# Designing a minibinder for a HEPN domain protein

A tyrosine on a loop of this HEPN domain protein offers both an aromatic ring and a hydroxyl group. It belongs to a site of helices and loops that mixes hydrophobic, polar and charged side chains.

Target sequence: MMAVKPDLEEFEESYRSARMYHHRAQQFLSGGQHFSVVFNVASVALENYLIALCYLHGVDPGNHNYTCLMDAVETVIEVPLELNQEIRSLDFIFGICSLENYYHGTPELSDSTRVLSMCDQIQKLIDPTKRG

Starting sequence of the 93-residue minibinder: GINEKVIKALIKRLAEEYKILSKSLSPNDELEEIDKEAFVQRIKRHLRNLTSNMSPEDVKEFKSLALKILSKVVKKSDSDFKRLFNEALDIFD

Backbone model:
Amino acid sequence: MMAVKPDLEEFEESYRSARMYHHRAQQFLSGGQHFSVVFNVASVALENYLIALCYLHGVDPGNHNYTCLMDAVETVIEVPLELNQEIRSLDFIFGICSLENYYHGTPELSDSTRVLSMCDQIQKLIDPTKRG
Amino acid sequence: GINEKVIKALIKRLAEEYKILSKSLSPNDELEEIDKEAFVQRIKRHLRNLTSNMSPEDVKEFKSLALKILSKVVKKSDSDFKRLFNEALDIFD
Repeated sequence: MMAVKPDLEEFEESYRSARMYHHRAQQFLSGGQHFSVVFNVASVALENYLIALCYLHGVDPGNHNYTCLMDAVETVIEVPLELNQEIRSLDFIFGICSLENYYHGTPELSDSTRVLSMCDQIQKLIDPTKRG
Repeated sequence: GINEKVIKALIKRLAEEYKILSKSLSPNDELEEIDKEAFVQRIKRHLRNLTSNMSPEDVKEFKSLALKILSKVVKKSDSDFKRLFNEALDIFD
């Protein structure tokens, strides 16, 4: 075992939250809810999946924007290049809050389905027995 | 110092998004508790991002300022959003 231990308590909490929000976003999508609602809930699910992945492998998730989360995740597992780049791109669509600048984008329908696909792929990296 | 304009923009954006969420789910004008919990987690993410590099003293100032701005920019009729935002601020306790 690497010197850095998994944080299984934080992993379980984050993974449970990720699955809950993931399922809720899928319900919103199938129920015909506004794609902005689907995007916002799915992005919370994705954030929690990435945090859970970090804790599972004993790495500090750091700041919770997607670029920082992916910087942490890629130090401990191999992530397909396209998935890595697509997740990082969400920081341009969904606002990045800082003391100096606040940017918010407006998601499109395709952004919502892309985030749900990212959730499916990250979930498989956490638990490869899942089909999606 | 702490940029009041950023906090105000955040609060206004989140209040509007809460209205969209509420209207989207309202055959009976009620959100499920899981939806409110998700929204609180989203608020917490933004609050953590904004304060991640602050000293404990600056975090206290941030919380005080956020409460002041919340009361100024969110109408009394949006009391449910105010409650959820206040709940999220508990990460600083």

All structures and binding effects here come from computation, with no measurement behind them. Each mutant is compared with the template, the best design so far. The starting design has no reliably predicted binding pose.

## The middle of the binder's first two helices

Glu17Asp, on the binder's first helix, leaves the ranking about the same. The acid is one carbon shorter, and neither version settles into a dependable pose.

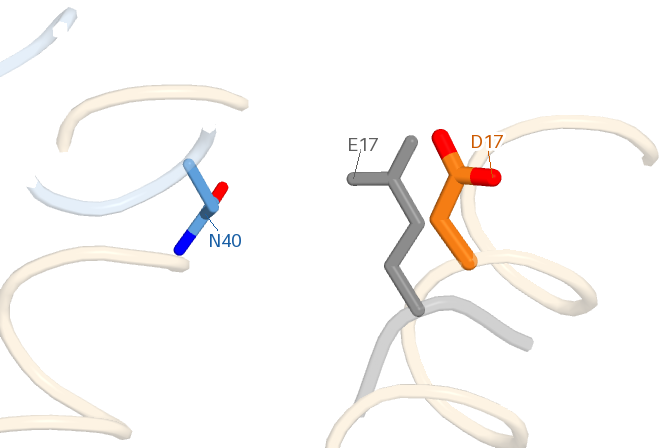
Glu17Asp beside target Asn40, with the old side chain gray, the new one orange and target residues blue. The close-ups each come from a single predicted structure, whose polar contacts are dashed; the discussion ignores those that don't recur across predictions.

Glu17Arg ranks worse. The charge is reversed, but with the pose still uncertain, no contact can explain the drop.

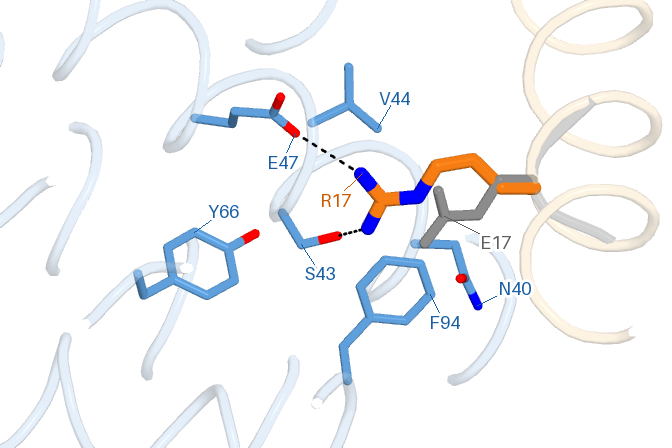
Glu17Arg near target Asn40, Glu47 and Tyr66, with the old binder laid onto the new pose.

Arg42Leu, on the second helix, ranks far better. A defined pose appears, with the leucine against target Asn40 and Val44. A compact hydrophobic side chain probably suits the valine's surface, where a long, charged arginine would be costly to bury. This mutant becomes the template.

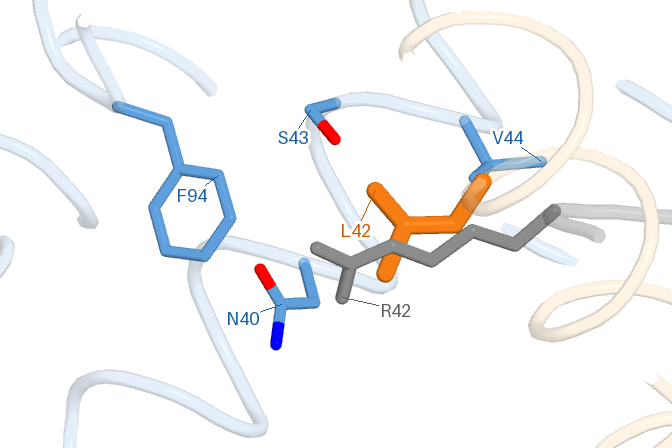
Arg42Leu with target Asn40, Ser43, Val44 and Phe94.

## The target's Met20–Arg24 patch and Tyr102 loop

Ile34Asp, on the binder's second helix, ranks far worse. The isoleucine rests on target Met20 and Arg24, while the aspartate only grazes target Tyr21. Binder Arg13, Leu21 and Ser24 also lose contacts with target Thr106, Phe28 and Gln33, respectively. A short, charged side chain seems unable to cover this patch.

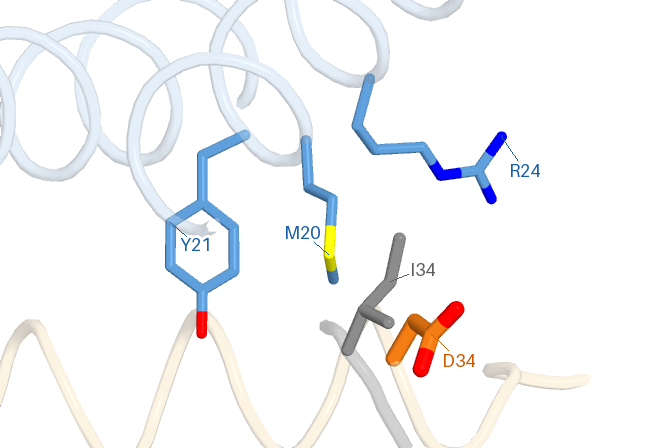
Ile34Asp with target Met20, Tyr21 and Arg24.

Ala9Lys, on the first helix, makes little difference to the ranking. Both side chains lie against target Tyr102. Elsewhere, binder Leu50 picks up target Ser98, and binder Arg45 loses its hydrogen bond to target Tyr66.

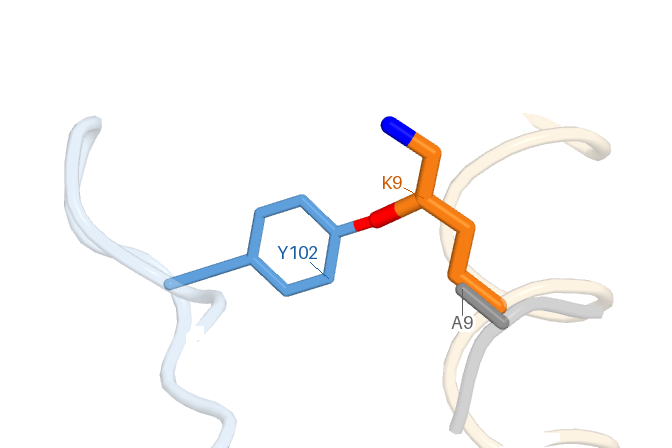
Ala9Lys beside target Tyr102.

Arg13Lys, one turn along, also ranks about level. The arginine touches target Phe94 and hydrogen-bonds to Thr106, whereas the lysine only brushes Tyr102 and Thr106. Those arginine contacts appear dispensable.

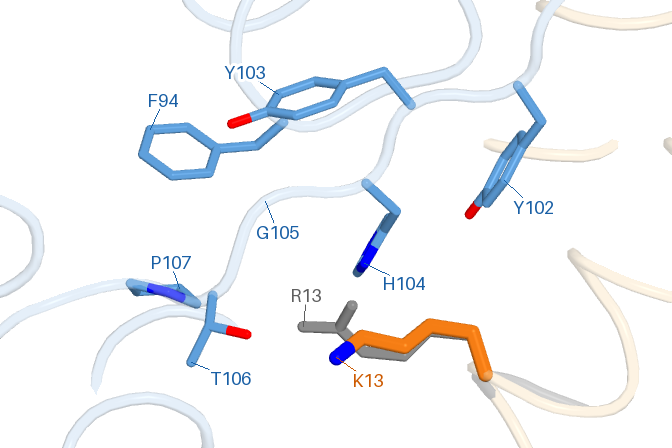
Arg13Lys with target Phe94 and the loop from Tyr102 to Pro107.

## The helical face around target Phe28 and Val44

The mutant combining Ala9Val, Leu21Phe and His46Val ranks worse. Binder position 9 stays on target Tyr102. Position 21, on the first helix, keeps target Val37 but trades Phe28 for Val41, and position 46, on the second, moves from target Phe94 to Ile96. Binder Arg13 also loses its bond to target Thr106. Leaving the two aromatic rings may matter, but no edit can be blamed individually.

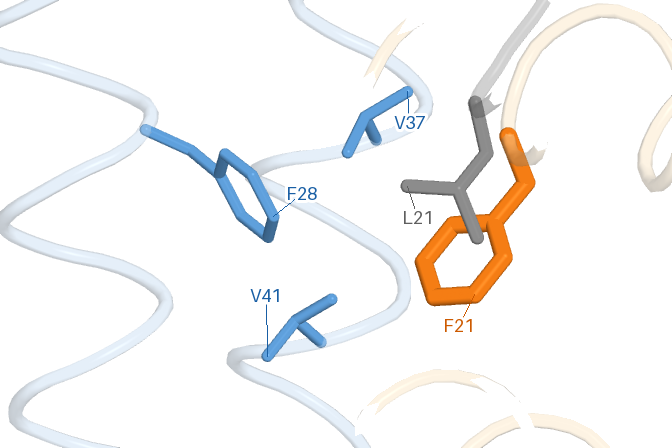
Leu21Phe with target Phe28, Val37 and Val41.

Together, Leu25Lys, Glu37Ile and Leu42Glu rank far worse. Binder position 25, in a loop, loses a faint contact with target Arg24, and position 37, on the second helix, still only skims target Tyr21. Glu42 hydrogen-bonds to target Asn40 but no longer covers Val44, while binder Glu17 loses its bond to target Ser36. Putting a charge back at position 42 is a plausible cause, though it is not tested alone here.

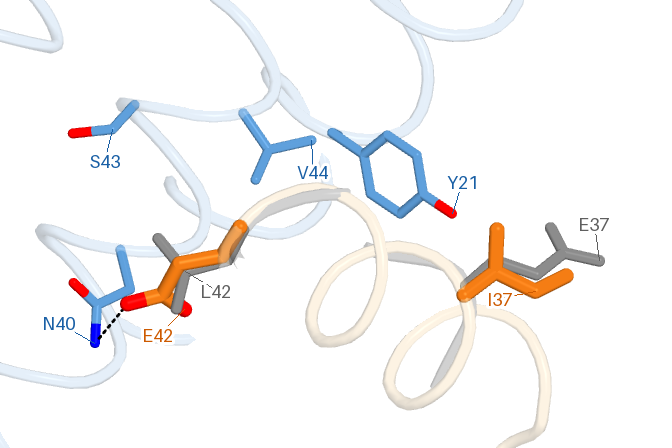
Leu42Glu and Glu37Ile with target Tyr21, Asn40, Ser43 and Val44.

Leu10Phe, Ile20Leu and Ser24Ala, all on the first helix, rank better as a set. Phe10 settles on target Ile96, which the leucine hardly reached, and Leu20 keeps the contact with target His34. Ala24 gives up the serine's hydrogen bonds to target Gln33 and nestles against both Gln33 and Phe28.

Closer hydrophobic packing may outweigh those bonds and other losses, including binder Glu32's salt bridge to target Arg24. The credit cannot be divided, and all three edits enter the template.

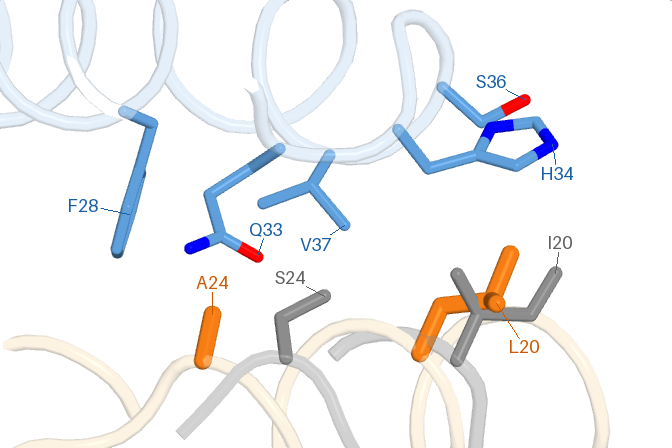
Ser24Ala and Ile20Leu with target Phe28, Gln33, His34, Ser36 and Val37.

Ile34Gln leaves the ranking essentially unchanged. The isoleucine here contacts target Met20 and Tyr21. The glutamine keeps Met20 and has a backbone hydrogen bond with Tyr21, while binder Asp35 gains contact with target Arg24. Polarity is thus tolerated, suggesting that aspartate's difficulty lies in its charge or short reach.

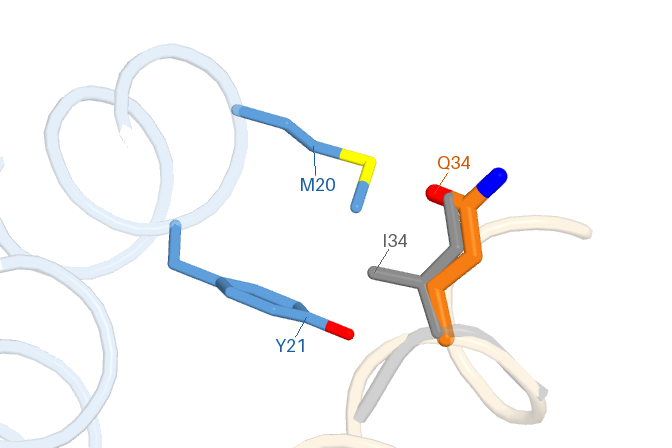
Ile34Gln with target Met20 and Tyr21.

## The first helix along the target's Ile96–His104 loop

Ala9Leu ranks alongside the template. The contact shifts from target Tyr102 to Tyr103, and extra bulk again brings no clear benefit.

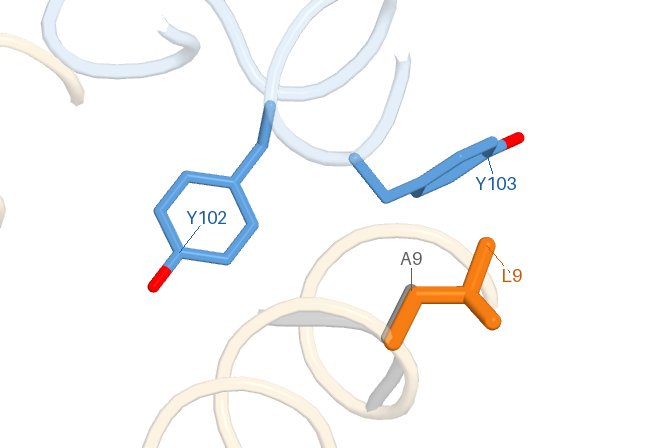
Ala9Leu with target Tyr102 and Tyr103.

Glu17Arg, now in a template with a defined pose, ranks far worse. The glutamate hydrogen-bonds to target Asn40, and with arginine the binder has no reliable pose at all. Arginine is longer, positive and unable to accept that bond, any of which could explain why it fares poorly in both backgrounds.

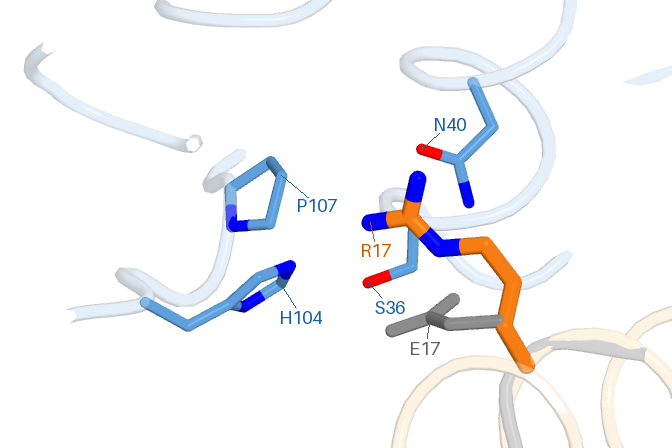
Glu17Arg laid onto the earlier design's pose, with target Ser36, Asn40, His104 and Pro107.

Phe10Glu ranks better. The glutamate keeps the contact with target Ile96, and adds packing and a hydrogen bond with Tyr102. Its carbon stem can lie against the isoleucine while its polar tip meets the tyrosine, which probably suits this mixed surface. The edit joins the template.

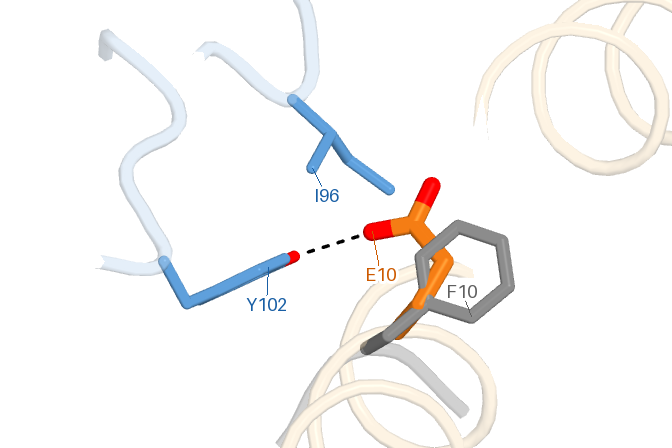
Phe10Glu with target Ile96 and Tyr102.

Arg13Lys, on this newer template, again changes the ranking little. The arginine hydrogen-bonds to target Tyr102 and His104, while the lysine stays against His104 and bonds to Thr106. Binder Glu10 and Glu17 both gain bonds to target His104, the latter leaving target Ser36 and Asn40. This polar network seems able to rearrange at little cost.

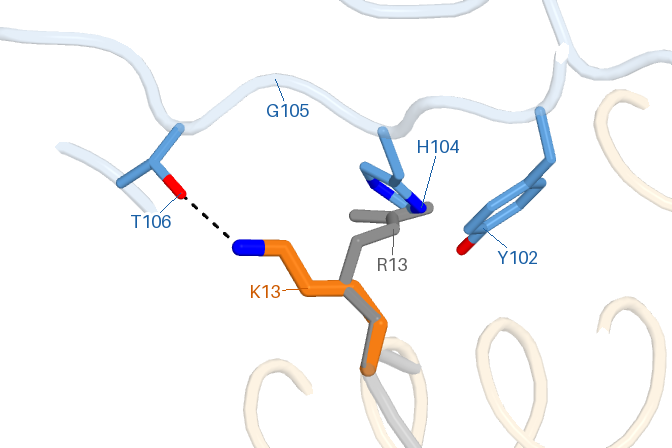
Arg13Lys with target Tyr102, His104, Gly105 and Thr106.

With Glu10Gln, the ranking holds about steady. The glutamine retains target Ile96 but loses both the packing and the bond with Tyr102. Glutamate's advantage over phenylalanine may therefore owe more to a flexible, polar side chain than to its charge or that particular bond.

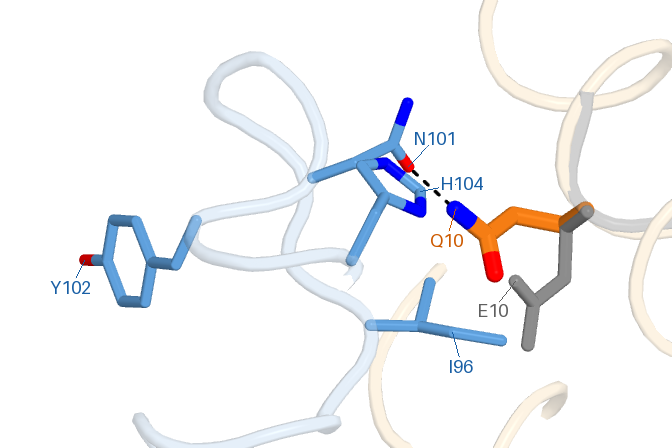
Glu10Gln with target Ile96, Asn101, Tyr102 and His104.

## The second helix across target Asn40, Glu47 and Tyr66

Arg45Trp ranks far worse. The binder's arginine forms a salt bridge with target Glu47 and hydrogen bonds with Ser43 and Tyr66. Tryptophan spreads over target Glu47, His64, Asn65, Tyr66 and Phe94 but makes none of those bonds, and binder Gln41 loses its hold on target Glu47 too. Broader contact apparently cannot make up for covering an acid while removing its partners.

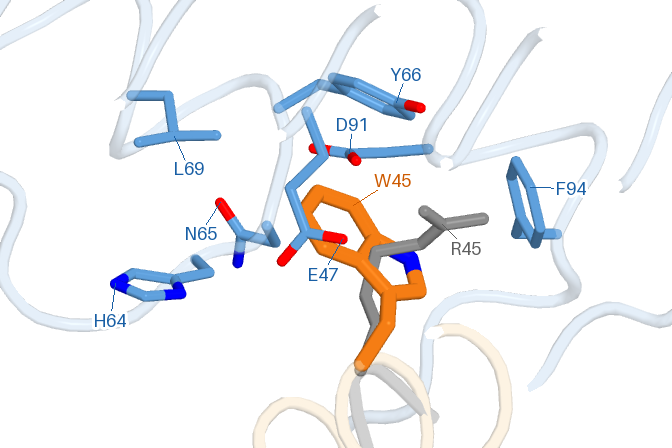
Arg45Trp with target Glu47, His64, Asn65, Tyr66 and Phe94.

The combination of Glu10Ile, Leu31Glu and Leu42Gln ranks worse. Ile10 keeps target Ile96 but loses Tyr102. Glu31, on the second helix, adds a salt bridge to the existing contact with target Arg24, while Gln42 keeps target Asn40 and releases Val44. Binder Val6 and Arg13 also lose target Tyr102 and His104, respectively. The result fits a preference for a polar position 10 and a hydrophobic position 42, without separating the edits.

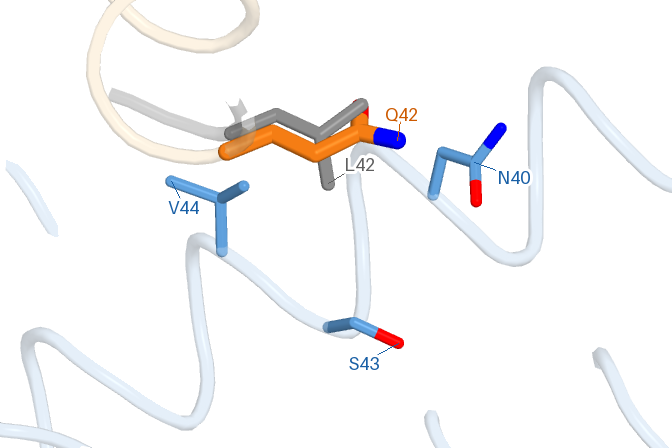
Leu42Gln with target Asn40, Ser43 and Val44.

## What this target wants

The best design overall carries Leu10Glu, Ile20Leu, Ser24Ala and Arg42Leu. It ranks far better than the start, and its interface is predicted with confidence.

Final sequence: GINEKVIKAEIKRLAEEYKLLSKALSPNDELEEIDKEAFVQLIKRHLRNLTSNMSPEDVKEFKSLALKILSKVVKKSDSDFKRLFNEALDIFD

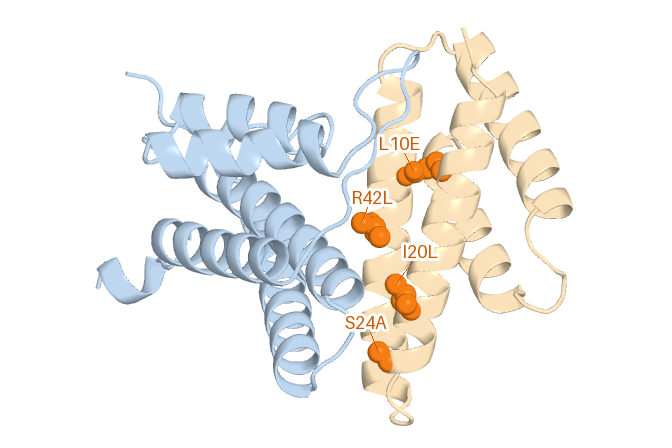
The final complex, with the target pale blue, the binder pale orange and side chains changed from the start as orange spheres.

On the binder's second helix, the predictions favor leucine at position 42, against target Asn40 and Val44, and arginine at 45, paired with target Glu47. Position 34 takes a neutral side chain, isoleucine or glutamine, that reaches target Met20.

On the first helix, they favor glutamate at 17, near target Ser36 and Asn40, and glutamate or glutamine at 10, over target Ile96. Binder Leu20, Leu21 and Ala24 cover target His34, Phe28 and Gln33, though their separate contributions are unknown. Position 13 accepts arginine or lysine, and position 9 accepts alanine, lysine or leucine.

The predictions argue against arginine at binder positions 17 and 42, aspartate at 34 and tryptophan at 45. Glutamate and glutamine at 42 also look unfavorable, though both appear only alongside other edits.